Nanobody design against a Vibrio flavodoxin

Target sequence: MSTPEIARLKNNWLFDHVNVKFPTKESLQGKVLYQARMDTATYEHYLEVGEQPNGFSLDDIYLVDFHRLTVMFALLQGQQWGSEEEKSAILEFFTQIIFSPPCDLFVGFKDGQPFSTAIVTKHHSTALVSDVFCVGKATDKHFVSAVLEKAKVSASDYDEILIEVVE

Starting nanobody: QVQLQESGGGLVQPGGSLRLSCAASGFTFSILLERWYRQAPGEEREFVAFIFTEGGTTNYADSVKGRFTISRDNGKNTLYLQMNSLKPEDTAVYFCVAKDEGLRDSWGQGTQVTVSS

The two are predicted to dock like this:
């Protein structure tokens, strides 16, 4: 169960935003927390979902292309850690992101509120959906399918589509 | 301290129109006035519409799509909701909501909209 090349690429892309001359202490703390979480990650091949329940509209999924959406993404991600100190460190870590290839961030909305997150990474003929989070017990498989459609990733265009899974 | 003032509610017949306004005052920096919600008696608050300040992208609850239009005056920190083809089911108190950078909500007092023949 080795970490795929595309997953290492995504992780390094994230880390490069805090591997700078004058990082904040909180962003470095967030990097440590994020890496520890990624050490437990596993990877599955994406298989198209046979059932299509009406749970996620493409109109409710937004490419993160301005800073306030990055903050929403980071706050949602922070819910995966328990203490306020950890949440603050994760917030600082993700808000260092500068929008650039090969990774795109997405925030899903439900009832006008930020609800879900994912990162889509594209590298050669491989795609990765990672950093998937939905508030509560929402169905992650249907959100992943919707995000891939929003990101214009289809099995006909990619040799391999992977999903990063963290407990 | 931020204060939000909704206005423009009232009594209107089915098929009629109303335009709601929400103005923020007494605020500091980083208040984002972007959303409308509503609440009918005995019901939970229900999402109506939002608009992103950045770029003006809009989103609507299914129950109001095509009938309601959200807009913002970029220079006056004022949010609007144009409500057309009103139905009795639209009867509610309408609230504007401001969010700070931490996604915490500040709610207005609300304005009553009553759609009745």
């Amino acid at each position: 169960m080795s970490t795929p090349e595309i997953a290492r690429l995504k992780n390094n892309w994230l880390f490069d935003h805090v591997n700078v001359k004058f990082p904040t202490k909180e962003s470095l703390q967030g990097k440590v927390l994020y890496q520890a979480r990624m050490d437990t990650a596993t990877y599955e091949h994406y298989l198209e979902v046979g059932e299509q329940p009406n749970g996620f509209s493409l109109d409710d999924i937004y490419l993160v292309d301005f800073h306030r959406l990055t903050v929403m993404f980071a706050l949602l991600q922070g819910q995966q850690w328990g203490s306020e100190e950890e949440k603050s460190a994760i917030l600082e870590f993700f808000t260092q992101i500068i929008f650039s290839p090969p990774c795109d961030l997405f925030v899903g909305f439900k009832d006008g509120q930020p609800f879900s997150t994912a990162i889509v990474t594209k590298h050669h003929s491989t795609a990765l959906v990672s950093d998937v989070f939905c508030v509560g017990k929402a169905t992650d498989k249907h959100f992943v399918s919707a995000v891939l459609e929003k990101a214009k990733v289809s099995a006909s265009d990619y040799d391999e589509i992977l999903i990063e899974v963290v407990e | 301290q931020v204060q939000l003032q909704e206005s423009g509610g009232g009594l209107v017949q089915p098929g009629g129109s109303l335009r709601l306004s929400c103005a923020a005052s007494g605020f500091t920096f980083s208040i984002l006035l972007e959303r409308w919600y509503r609440q009918a008696p005995g019901e939970e608050r229900e999402f109506v519409a939002f608009i992103f300040t950045e770029g003006g992208t809009t989103n609507y609850a299914d129950s109001v799509k095509g009938r309601f239009t959200i807009s913002r005056d970029n220079g006056k920190n004022t949010l609007y909701l144009q409500m057309n083809s009103l139905k009795p089911e639209d009867t509610a108190v309408y609230f504007c909501v401001a969010k700070d950078e931490g996604l915490r909500d500040s709610w207005g007092q609300g304005t009553q909209v009553t759609v009745s023949s």

The site on the flavodoxin combines helical residues (D59, D60, R68, L69, V71, M72, L75), strand residues (Y62, F109, Q113, P114) and loop residues (F66, D111, G112). The nanobody starts with all three CDRs and part of its framework against this surface. Numbering is sequential along each chain, with no antibody scheme. All structures and binding outcomes here are a model's predictions, not measurements. Every change is in the nanobody and is compared with the baseline, the best design so far.

1. F52E makes the modelled interaction much weaker. In CDR2, F52 lies against target Y62, F66, L69 and F109, and with glutamate the model finds no reliable placement for the nanobody. A charge is probably a poor substitute for a ring among these largely nonpolar neighbours.

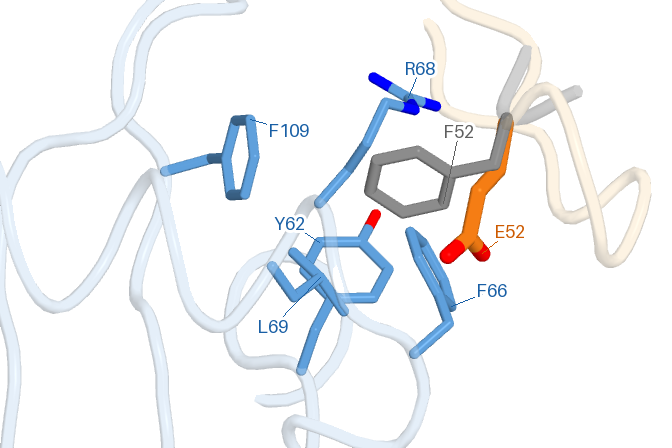
F52E overlaid on the baseline pose near target Y62, F66, L69 and F109, with the old side chain gray, the new one orange and the target's residues blue. Only one of the repeated predictions is pictured each time, with dashes for its possible hydrogen bonds; the text follows the consensus of the predictions, so the two can differ.

2. With T53Y and E54K in CDR2, the design is far less likely to bind, by the model, and its pose is uncertain. T53 only grazes target R68, whereas E54 forms a salt bridge with it and rests on target F66. Lysine may repel the arginine, though the added bulk of tyrosine could also be responsible.

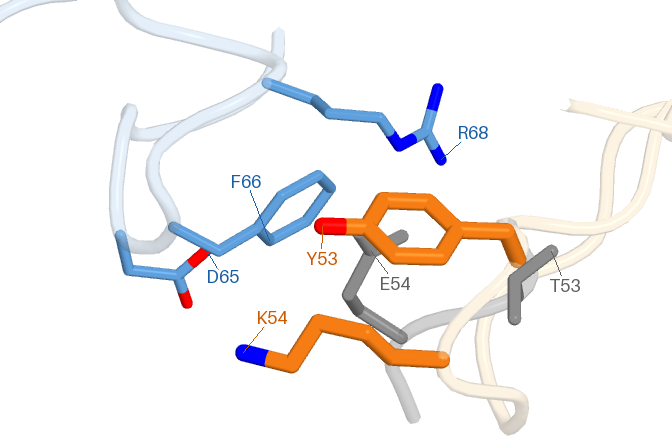
T53Y and E54K overlaid on the baseline pose, beside target D65, F66 and R68.

3. F50M, E54R and L103N together are far inferior by the score, with no dependable pose. They remove the CDR2 ring that covers target Y62, F109 and G112, reverse the charge facing target R68, and make the CDR3 contact with target L75 polar. Any of these could contribute.

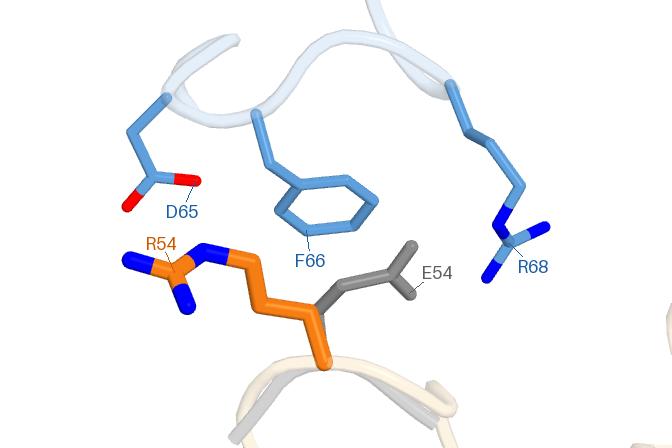
E54R overlaid on the baseline pose, beside target D65, F66 and R68.

4. L32V, E54D and L103G weaken the modelled interaction, and the nanobody sits differently. In CDR1, L32 lies against target R68, while V32 just brushes it and H67. D54 keeps its charge but has no stable partner, and G103 trades target L75 for glancing contacts with H67, I97 and I98. All three residues shrink, so lost reach is a plausible cause.

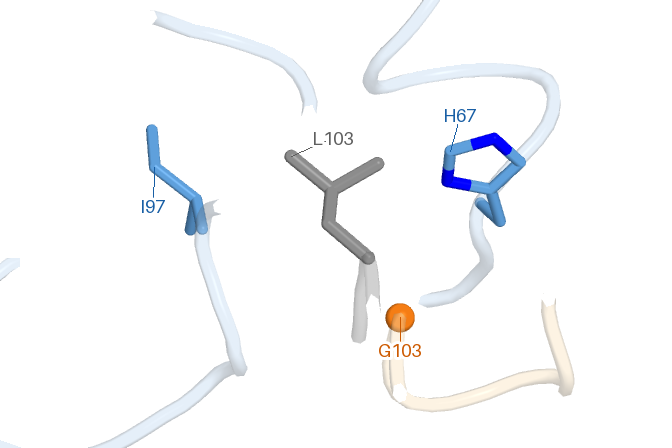
L103G near target H67 and I97, with the old binder overlaid on the new pose.

5. F29Y and E101L give a design that is more likely to bind, by the model, and it becomes the baseline. In CDR3, E101 scarcely reaches target V71 and L75, whereas leucine settles against V71 and R68, probably a better match for this nonpolar stretch of helix. In CDR1, position 29 has no lasting contact until Y29 makes a backbone hydrogen bond to target R68, as I31 now does too. Nanobody L32 gains target M72 and L33 gains target F109, while E34 loses its salt bridge to R68. Neither change can be credited alone.

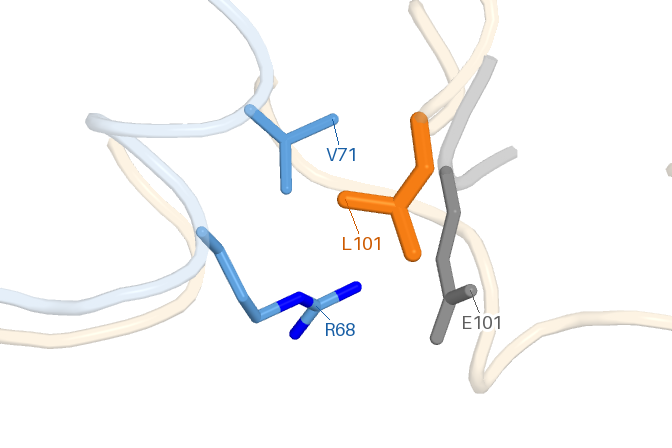
E101L beside target R68 and V71.

6. After F52Y, E54Q and L103I, the modelled interaction is much weaker and the pose is unresolved. In this baseline F52 contacts target Y62, L69 and F109, E54 contacts target F66, and L103 spans target M72, L75 and L76. The changes look conservative, but an added hydroxyl, a lost charge or a shifted branch could each upset a close fit.

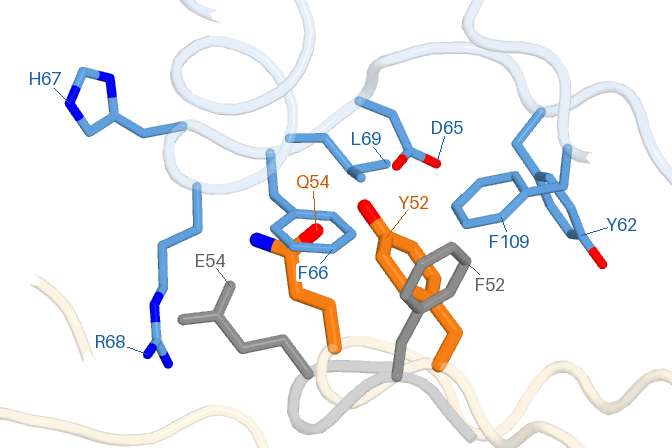
F52Y and E54Q overlaid on the baseline pose, near target Y62, F66, R68, L69 and F109.

7. The CDR1 pair L32N and R35Y is inferior by the score. Leucine lies against target R68 and M72, while asparagine keeps only a slight contact with R68. Y35 retains the arginine's hydrogen bond to the target G112 backbone and leans on that residue, but drops the bond to Q113. Nanobody E34 regains its salt bridge, yet the contacts from Y29, I31 and L33 disappear, suggesting that a looser CDR1 is the cost.

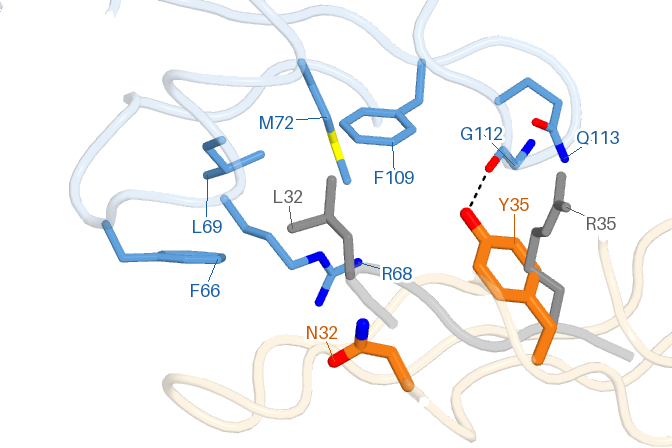
L32N and R35Y near target R68, M72, G112 and Q113.

8. T53K, G102D and L103F leave the design far less likely to bind, by the model, with no convincing pose. T53 and G102 sit at the fringe, near target R68 and L75 respectively. The changes put a positive charge by the arginine, an acid by the leucine, and a larger ring where L103 meets target M72, L75 and L76. Each is a possible mismatch.

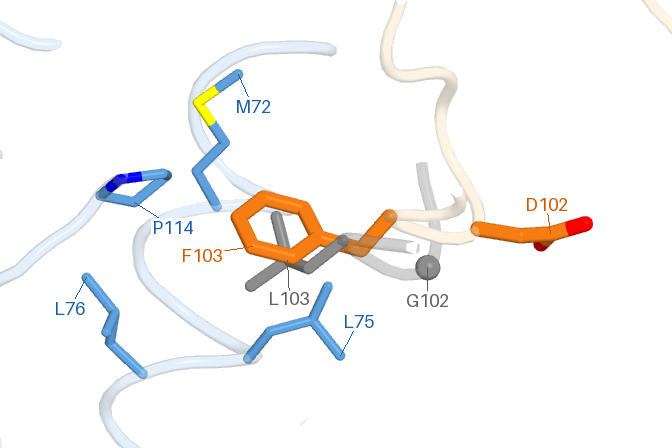
G102D and L103F near target M72, L75, L76 and P114.

9. With R35L, T57S and K99R, the modelled interaction gets stronger, and all three enter the baseline. L35 gives up the arginine's hydrogen bonds to target G112 and Q113, only skimming G112. In CDR2, S57 rests on target Y62 as threonine does. In CDR3, R99 bonds to the target G112 backbone, replacing the lysine's contacts with Q113 and P114. Elsewhere, nanobody T58 gains a backbone hydrogen bond to target Y62, L32 reaches target F66 and L103 reaches target P114, while Y37 loses its bond to target D111. The gain may come from this resettling.

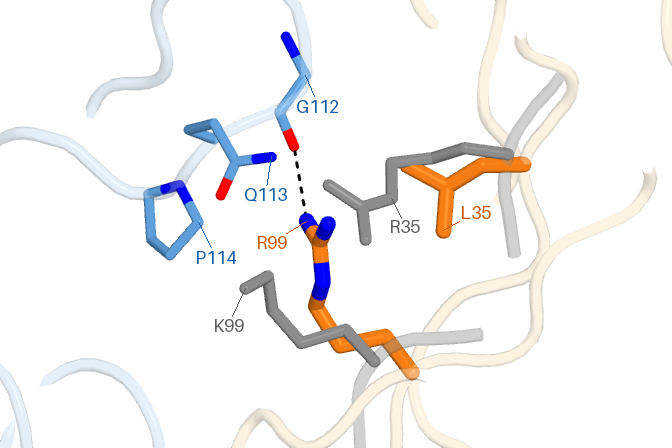
R35L and K99R beside target G112, Q113 and P114.

10. R99K, a reversion, is superior by the score and joins the baseline. Lysine exchanges the arginine's bond to target G112 for a hydrogen bond to Q113 and packing against P114. Nanobody L35 now rests on G112 and Y37 recovers its bond to the D111 backbone, although S57 loses target Y62 and L103 loses P114. The slimmer lysine seems to fit better here, which points to R35L, T57S or both as the source of the previous gain.

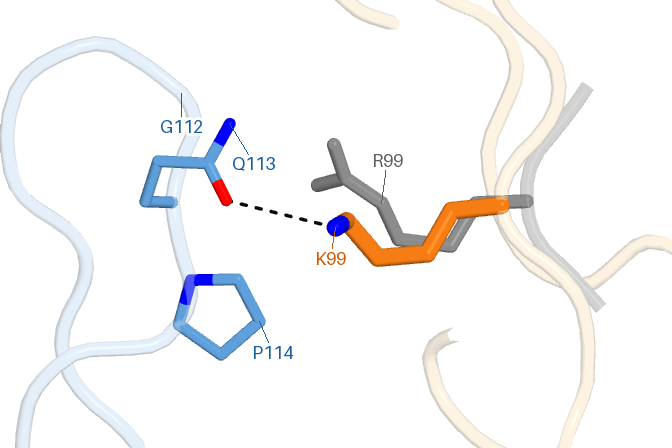
R99K beside target G112, Q113 and P114.

11. L33E and F50L make the modelled interaction much weaker, and no trustworthy pose emerges. Both original residues touch target F109, and F50 also covers target Y62 and G112. Adding a charge while removing a ring probably disrupts this shared hydrophobic patch.

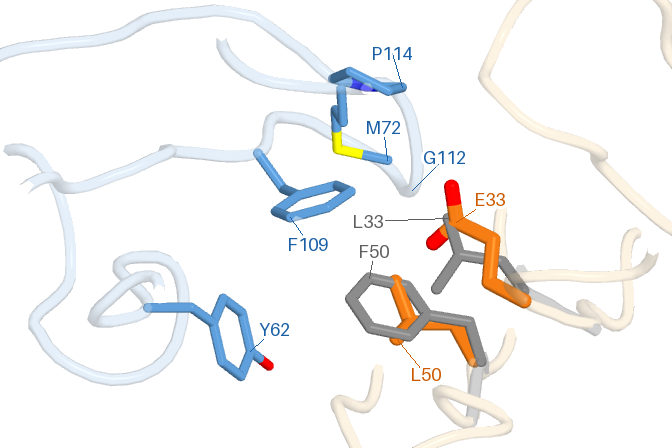
L33E and F50L overlaid on the baseline pose, near target Y62, F109 and G112.

12. The design with L33W, L35S and N59F is far inferior by the score and cannot be placed with certainty. Tryptophan may crowd target F109, and serine offers less surface to target G112 than leucine. In CDR2, phenylalanine cannot reproduce the asparagine's hydrogen bonds to target Y62, D60 and the D59 backbone. The three effects cannot be separated.

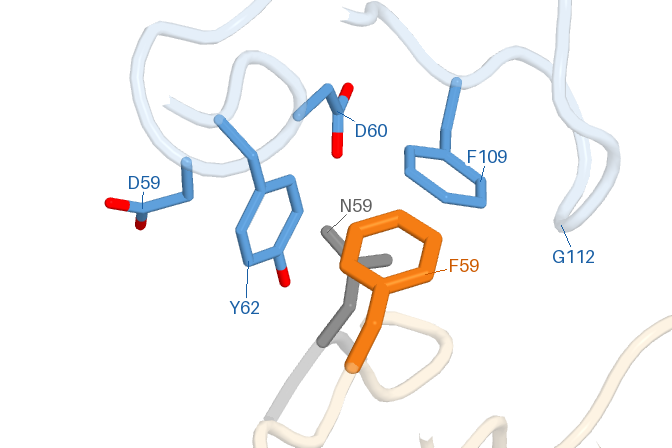
N59F near target D59, D60 and Y62.

13. F52T is far less likely to bind, by the model, and again the pose is undetermined. Threonine is uncharged but presumably too small to span target Y62, F66, L69 and F109. Taken with F52E, this suggests that the ring itself matters.

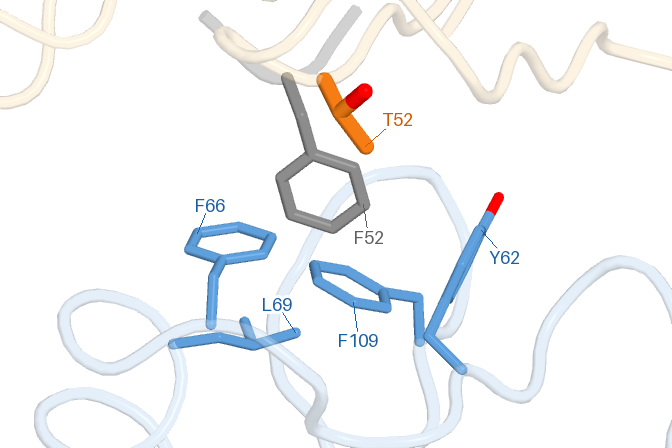
F52T overlaid on the baseline pose, among target Y62, F66, L69 and F109.

14. I31V and L35M leave the modelled interaction essentially unchanged, so the baseline stays. V31 loses the backbone hydrogen bond to target R68 and only brushes it, M35 touches target G112 more lightly than leucine, and nanobody S57 regains target Y62. These two CDR1 contacts appear to allow some latitude.

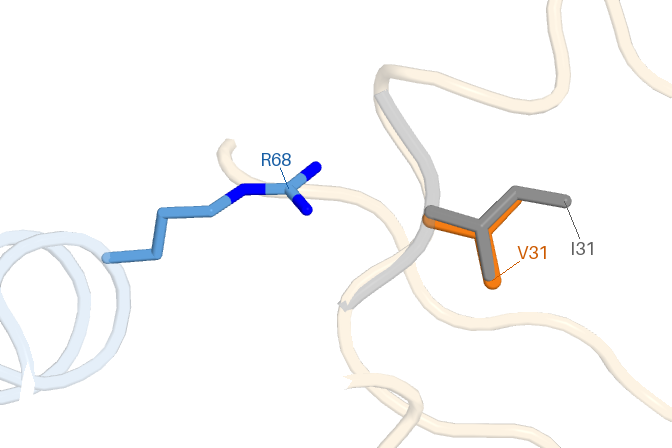
I31V beside target R68.

15. L32T is about level by the score and is not carried forward. Leucine lies against target F66, R68 and M72, while threonine just grazes the last two. Nanobody L101 picks up target V71, which may compensate. Since this packing can be spared, the setbacks with L32V and L32N may owe more to their accompanying changes.

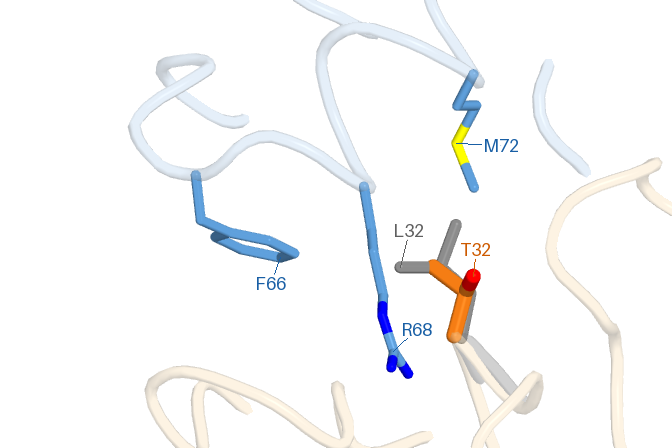
L32T near target F66, R68 and M72.

16. F50I makes the modelled interaction much weaker. Isoleucine keeps target F109 but loses Y62 and G112, and nanobody T58 and N59 both lose their hydrogen bonds to Y62. New packing of S57 on target Y62 and of N59 on target D59 does not make up for this. The broad ring probably holds CDR2 in position, which would also fit the results with F50M and F50L.

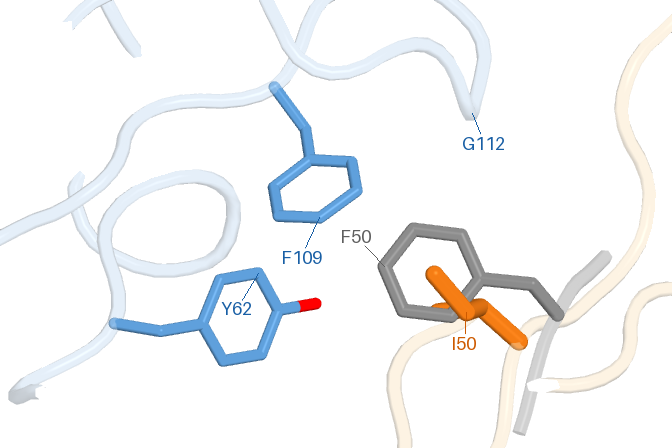
F50I near target Y62, F109 and G112.

The best overall is design 10, which carries F29Y, R35L, T57S and E101L. By the model, it is far more likely to bind than the starting nanobody, and its interface is confidently predicted.

Final nanobody: QVQLQESGGGLVQPGGSLRLSCAASGFTYSILLELWYRQAPGEEREFVAFIFTEGGSTNYADSVKGRFTISRDNGKNTLYLQMNSLKPEDTAVYFCVAKDLGLRDSWGQGTQVTVSS

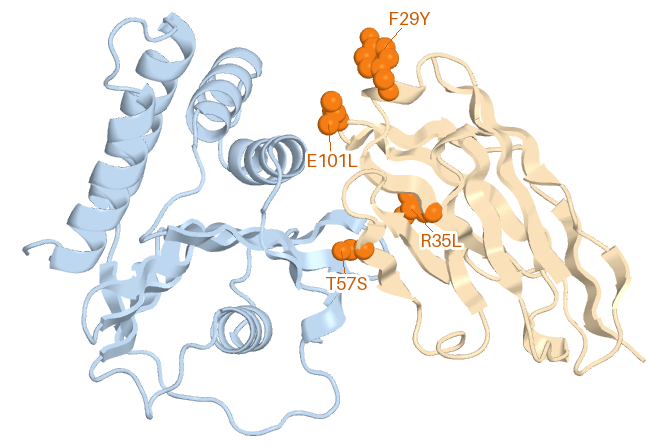
The whole final complex, with the target pale blue, the nanobody pale orange and the side chains that differ from the start as orange spheres.

The predictions most clearly favor phenylalanine at nanobody positions 50 and 52, covering the target patch of Y62, F66, L69 and F109. Smaller or charged replacements fare badly. At position 99 they prefer lysine to arginine, facing target Q113 and P114.

The remaining preferences are less certain because they come from combined changes. The best design has leucines at 33, 35, 101 and 103, against target F109, G112, R68 and the M72/L75 surface respectively. Its Y29 and I31 backbones bond to target R68, and E54 pairs with the same arginine. N59 bonds to target D59, D60 and Y62, while framework Y37 and F47 meet the target D111–Q113 segment and K65 pairs with target D59. Positions 31, 32 and 35 tolerate some variation, but the predictions argue against positive charge at 53 or 54, acids on the nonpolar patches, and replacing L103 or N59.